User: The target is a SPOR domain-containing protein from a Peptococcaceae bacterium: MADWINGPCFYVSCVDGDKFVLLAGPFRTHQEALDLVDKAAKLACKLDRKAAFYSFGTVKMADGHKQGILNKYLGV

The starting binder is a nanobody, numbered sequentially along its chain: EVKLVESGGGLVQPGGSLRLSCAASGSISSLAIVGWYRQTPGKQRDLVADIIITGDTAYGDSVKGRFTISRDNTKNTVYLQMNSLKPEDTAVYYCYGFSFSRGPYWGQGTQVTVSS

What does the site look like?

Expert: On the target, it includes helix residues A44, K46, L47, K72 and Y73, strand residues C14, K19, V21 and L23, and loop residues D48, Y54 and I69. The nanobody's CDR2 lies against target K46, L47, K72 and Y73, with binder D50 forming a salt bridge to K72 and hydrogen bonds to Y73. CDR1 meets target L47 and I69, while CDR3 reaches I69, the strands and the patch around A44, D48 and Y54. Every structure here, and every gain, loss or neutral effect, is a computational estimate rather than a measurement.

User: Each round mutates the running best, which for now is the starting design. What does F98M in the binder's CDR3 do?

Expert: Predicted binding is much weaker. F98 rests against target I69, but with methionine the complex cannot be placed reliably. A flexible chain may be a poor substitute for a rigid ring here.

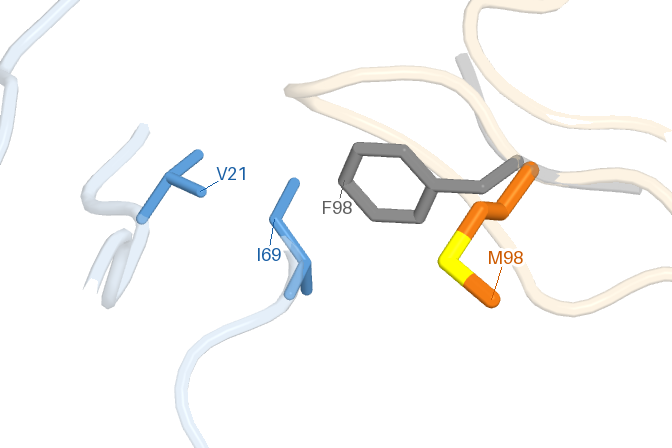
F98M near target V21 and I69, with the old side chain in gray, the new one in orange and target residues in blue. Here and below, any dashes link polar atoms that lie close in one sampled model; the text follows the consensus of the predictions, so the two can differ.

User: What about A58I in CDR2?

Expert: It performs about equally in silico and is not kept. Alanine and isoleucine both lie against target K72 and Y73, so the added bulk fits without finding a new partner.

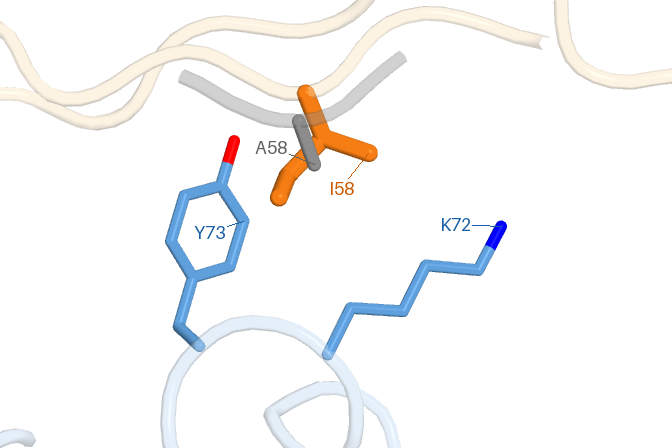
A58I with target K72 and Y73.

User: And I53V, in the same loop?

Expert: The score is essentially level, so I53 stays. Valine preserves the nonpolar contact with target L47, suggesting that isoleucine's extra carbon contributes little.

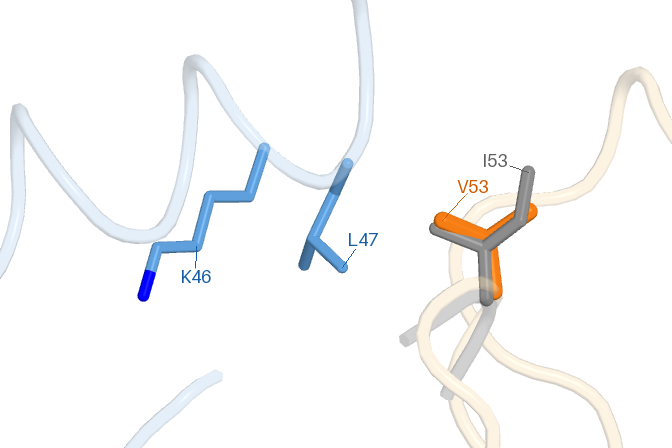
I53V with target K46 and L47.

User: How do I52F and I53R fare together?

Expert: The pair is far inferior by the score. Both isoleucines touch target L47, and I52 also meets Y73, but the double mutant has no dependable docked structure. The ring may crowd this spot, or arginine's charge may suit it poorly; the two effects cannot be separated.

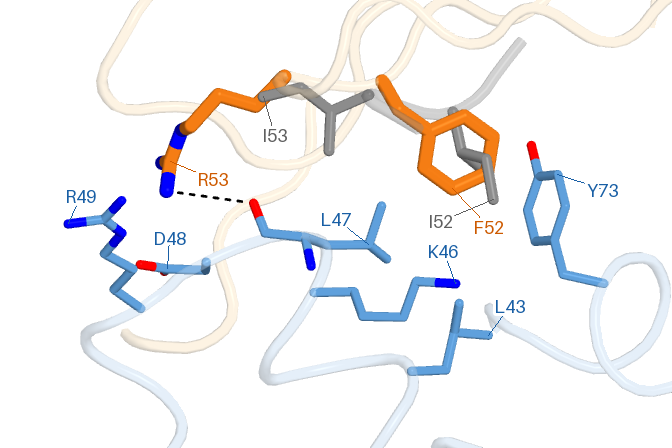
I52F and I53R with nearby target residues, including K46, L47 and Y73.

User: What happens with F98W?

Expert: The modelled interface improves, and this becomes the running best. Phenylalanine touches target I69, while tryptophan spans both I69 and V21. Its broader ring system plausibly covers these branched hydrophobic side chains more fully.

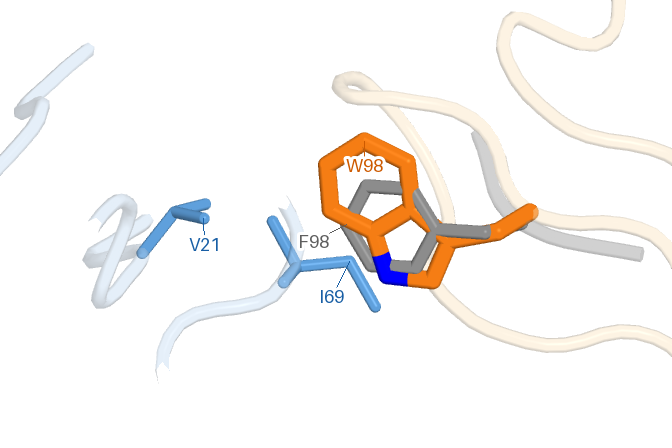
F98W with target V21 and I69.

User: What comes of combining I52L and T54I in CDR2?

Expert: The combination outperforms the running best in silico, and both mutations are carried forward. L52 retains isoleucine's contacts with target L47 and Y73. Where T54 meets only target K46, the more hydrophobic I54 reaches L47 too. Binder A58 also gains a backbone hydrogen bond to Y73. This round alone cannot apportion the credit.

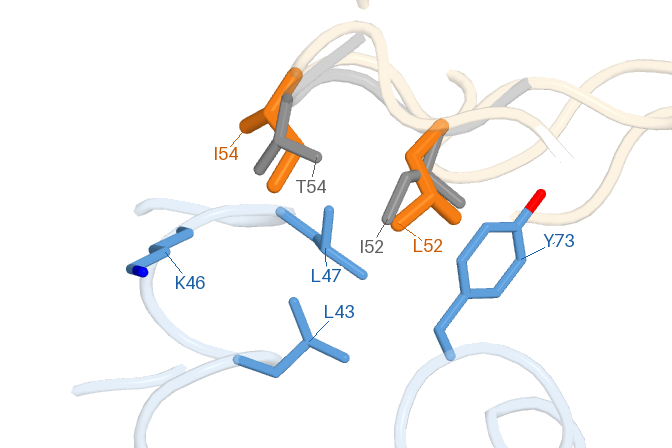
I52L and T54I with target L43, K46, L47 and Y73.

User: How about D56G with W98F?

Expert: Together they are expected to hurt, and both are discarded. Binder D56 leans on target Y73, which glycine only grazes. F98 still reaches target V21 and I69, with a smaller ring. Elsewhere, binder F100 picks up target L23, but the salt bridge from binder D50 to K72 disappears. Either mutation could be responsible.

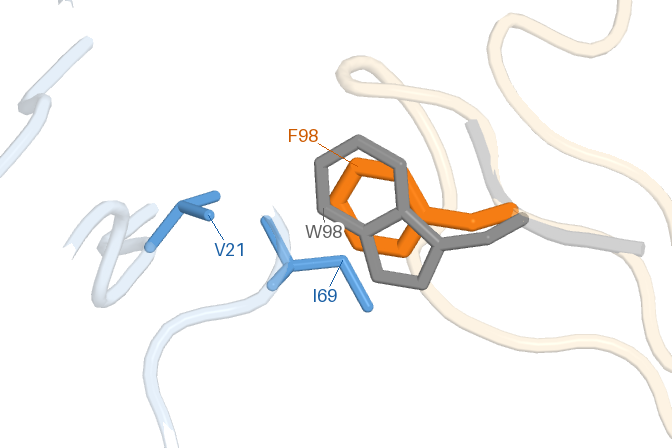
W98F, one of the round's mutations, with target V21 and I69.

User: Does S29G in CDR1 change anything?

Expert: Predicted binding is about the same, and S29 remains. Neither serine nor glycine makes a lasting contact with the target, which fits a neutral result.

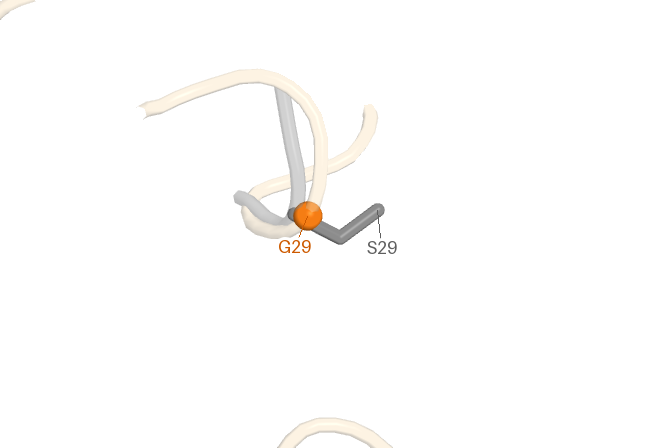
S29G, with no target residue close enough to draw.

User: What is the effect of W98M?

Expert: The modelled interface deteriorates sharply. Methionine keeps target I69 but lets go of V21. Binder I33 loses I69 and binder D50 loses its salt bridge to K72, although binder F100 gains target L23 and I69. As in the first round, methionine seems unable to replace an aromatic ring, whose shape may also steady neighboring contacts.

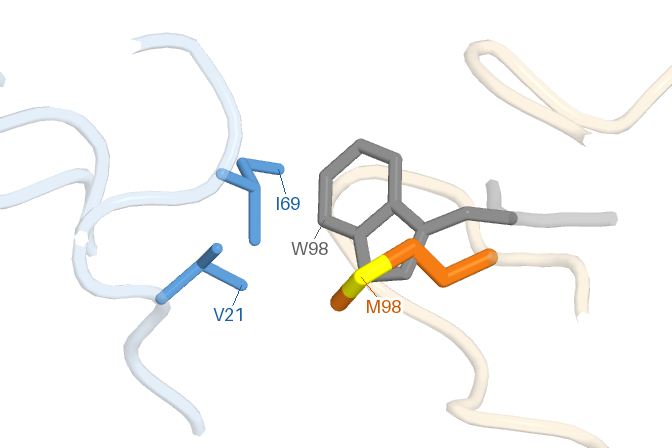
W98M with target V21 and I69.

User: And reversing a CDR3 charge with R102D?

Expert: It is expected to make little difference and is not adopted. Neither arginine nor aspartate engages the target consistently, so the charge here probably matters little.

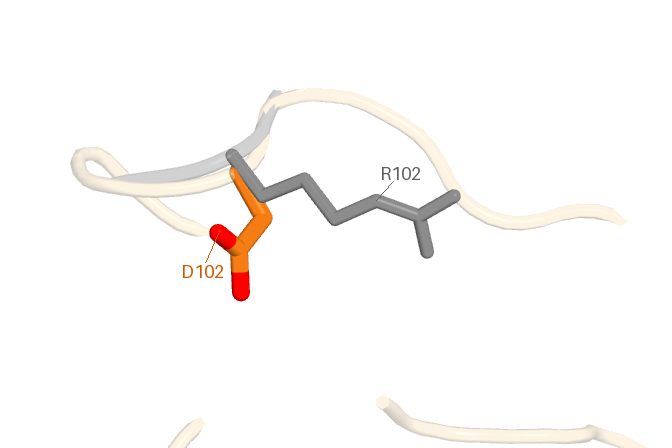
R102D, with no target residue near enough to show.

User: What does F100Y do in that loop?

Expert: It underperforms badly in silico. In the running best, F100 nestles among target C14, A44, L47, D48 and Y54; tyrosine keeps A44, D48 and Y54 but loses C14 and L47. The only chemical addition is a hydroxyl, which may be too bulky for the pocket or costly to bury there.

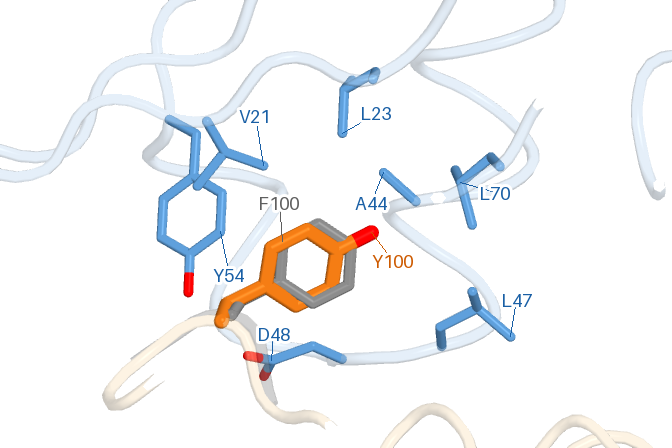
F100Y with surrounding target residues, including A44, L47, D48 and Y54.

User: How does A32T in CDR1 turn out?

Expert: It is inferior by the score, so alanine stays. Both side chains touch target L47, but with threonine, binder F100 gives up L47 and touches target L23 instead. The larger, branched residue may be nudging CDR3 aside.

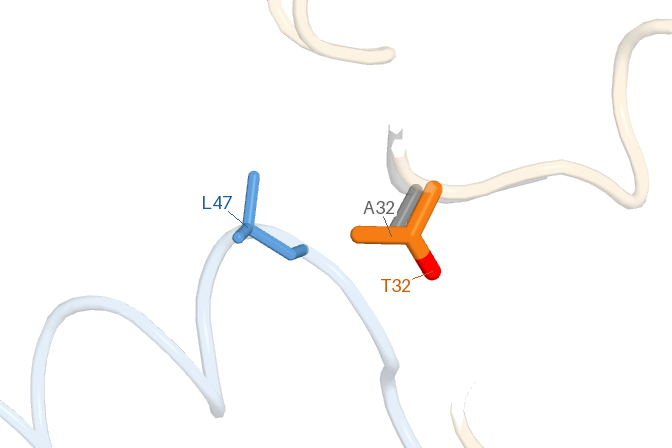
A32T with target L47.

User: What about F100L?

Expert: Predicted binding is roughly unchanged, and F100 is retained. Leucine holds target A44, D48 and Y54 while losing C14 and L47. Binder I33 moves from target I69 to Y73, binder S101 loses its backbone hydrogen bond to target K19, and binder R102 settles against K19 despite their like charges. Tyrosine loses the same pocket contacts and fares far worse, which points to its hydroxyl as the likely problem.

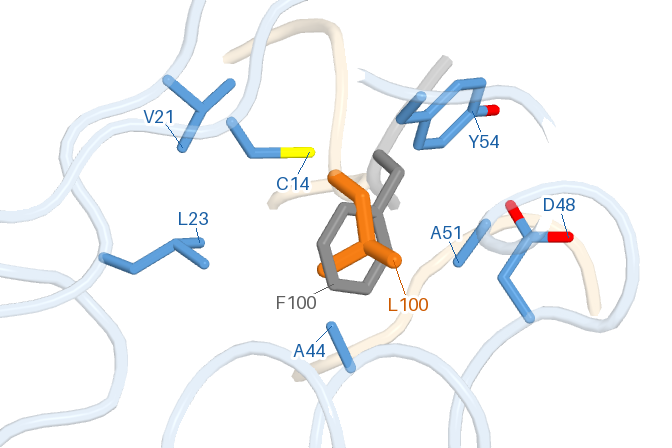
F100L with surrounding target residues, including C14, A44, D48 and Y54.

User: And V34M in CDR1?

Expert: This mutation is superior by the score and joins the running best. Neither valine nor methionine has a persistent target contact, and binder A32 loses its contact with target L47, so the contacts do not explain the gain. An effect on the nanobody's internal packing is one possibility.

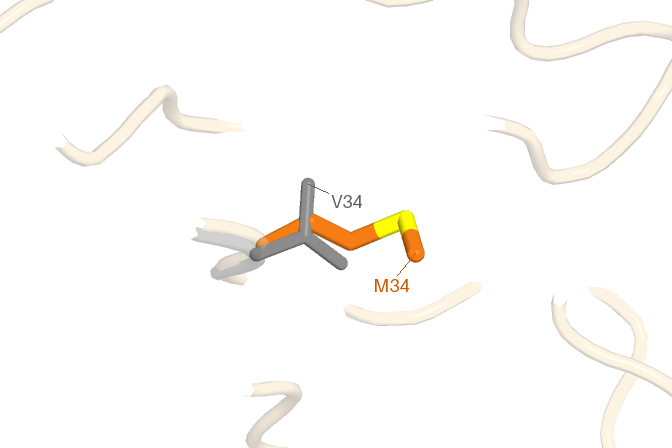
V34M, with no target residue close enough to appear.

User: What does S101T in CDR3 bring?

Expert: Predicted binding is weaker, so serine stays. S101 only brushes target K19 in the running best, whereas T101 makes a backbone hydrogen bond to it. That does not account for the decline, though threonine's branching might strain the loop.

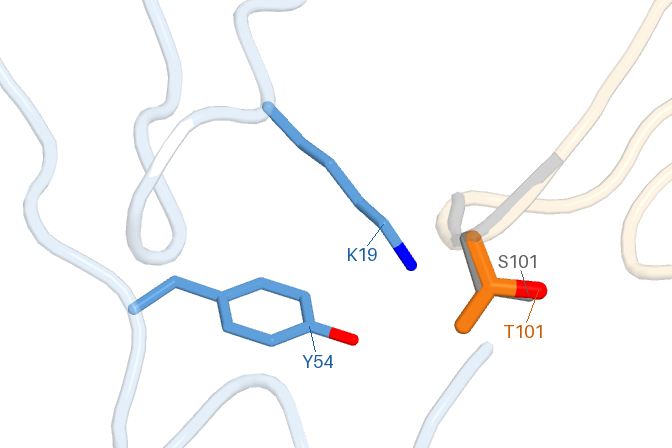
S101T with target K19 and Y54.

User: How does W98F fare by itself?

Expert: It underperforms the running best in silico. Phenylalanine still touches target V21 and I69, and binder F100 gains target L23, but binder A58 loses its backbone hydrogen bond to Y73. Since both rings reach the same partners, tryptophan's advantage probably lies in how fully it fills the space and seats the binder.

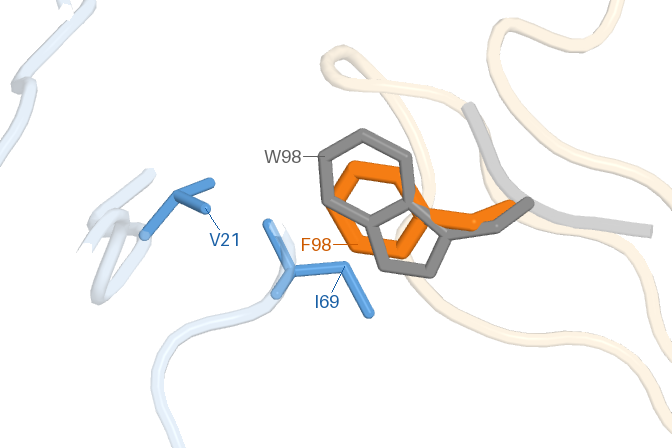
W98F with target V21 and I69.

User: What about S30R in CDR1 together with R102D?

Expert: The modelled interface is neither better nor worse to any real degree, and neither mutation is kept. Both positions lack a stable target contact before and after, so the new charges have no evident partner.

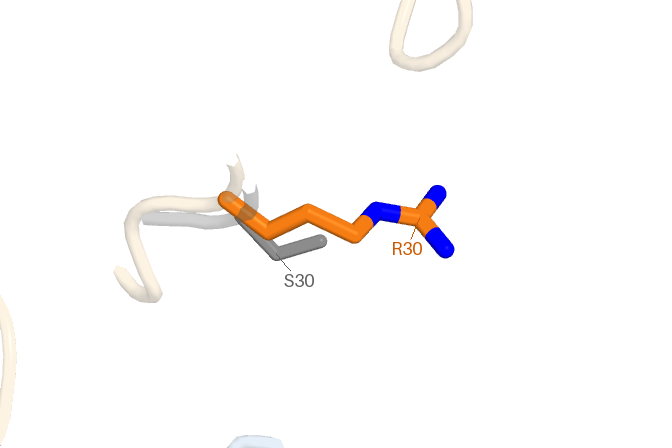
S30R, one of the round's mutations, with no target residue within drawing range.

User: What happens if L52I restores the original residue?

Expert: The reversion is expected to hurt, so leucine remains. Both isomers touch target L47 and Y73, but with isoleucine, binder A58 loses its backbone hydrogen bond and its packing against Y73. Leucine branches farther from the backbone, which may let CDR2 sit closer. This supports a role for L52 in the earlier paired gain, while I54's share remains unknown.

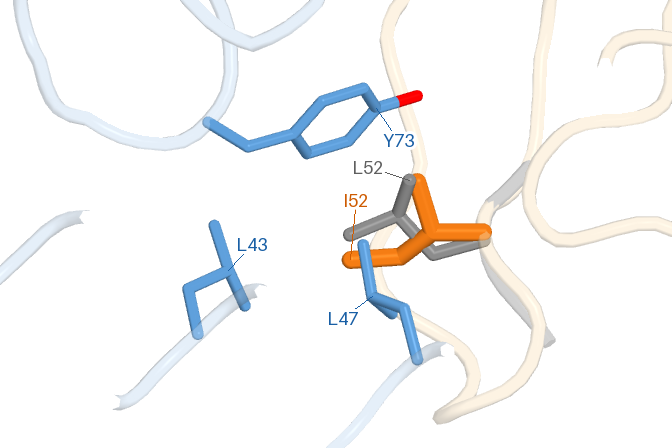
L52I with target L43, L47 and Y73.

User: And I33K in CDR1 with L52W?

Expert: Predicted binding is far weaker, and both are dropped. I33 normally covers target I69, and L52 sits against target L47 and Y73; the double mutant yields no trustworthy binding arrangement. A charge beside I69 or an oversized ring in CDR2 could each be disruptive, but neither is tested alone.

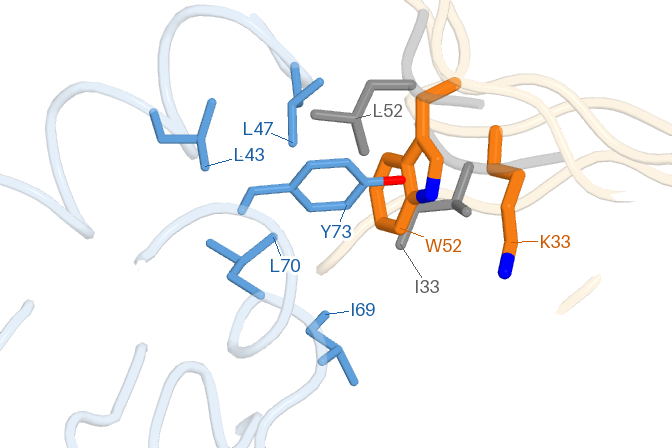
I33K and L52W with nearby target residues, including L47, I69 and Y73.

User: Which design is best overall?

Expert: The one carrying V34M, I52L, T54I and F98W. It is far superior to the start by the score, and its interface is predicted with confidence: EVKLVESGGGLVQPGGSLRLSCAASGSISSLAIMGWYRQTPGKQRDLVADILIIGDTAYGDSVKGRFTISRDNTKNTVYLQMNSLKPEDTAVYYCYGWSFSRGPYWGQGTQVTVSS

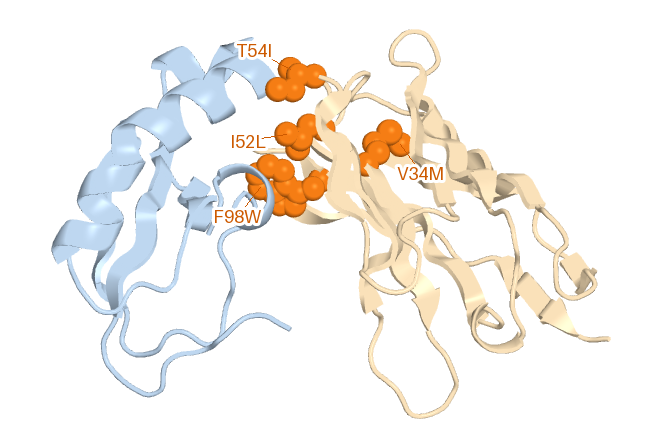
The final complex, with the target in pale blue, the binder in pale orange and side chains that differ from the start as orange spheres.

User: So what does this target want from a binder?

Expert: The predictions favor well-fitted hydrophobic side chains around a polar anchor. In CDR3, position 98 prefers a broad aromatic over target V21 and I69, with tryptophan ahead of phenylalanine and methionine far behind. Position 100 suits phenylalanine or leucine in the pocket by target A44, D48 and Y54.

In CDR2, the predictions favor leucine at 52 against target L47 and Y73, with isoleucine or valine at 53 and isoleucine at 54 also covering L47. Binder D50 anchors target K72 and Y73, while binder D56 and A58 flank Y73 and I33 covers target I69. D50 is never mutated, so its importance is inferred from its contacts. Methionine is favored at 34 for reasons that remain unclear.

The predictions argue against tyrosine at 100 and threonine at 32 or 101. They also disfavor an aromatic at 52 paired with a positive charge at 33 or 53. The mutations tried at 29, 30 and 102, which lack lasting target contacts, are expected to change little.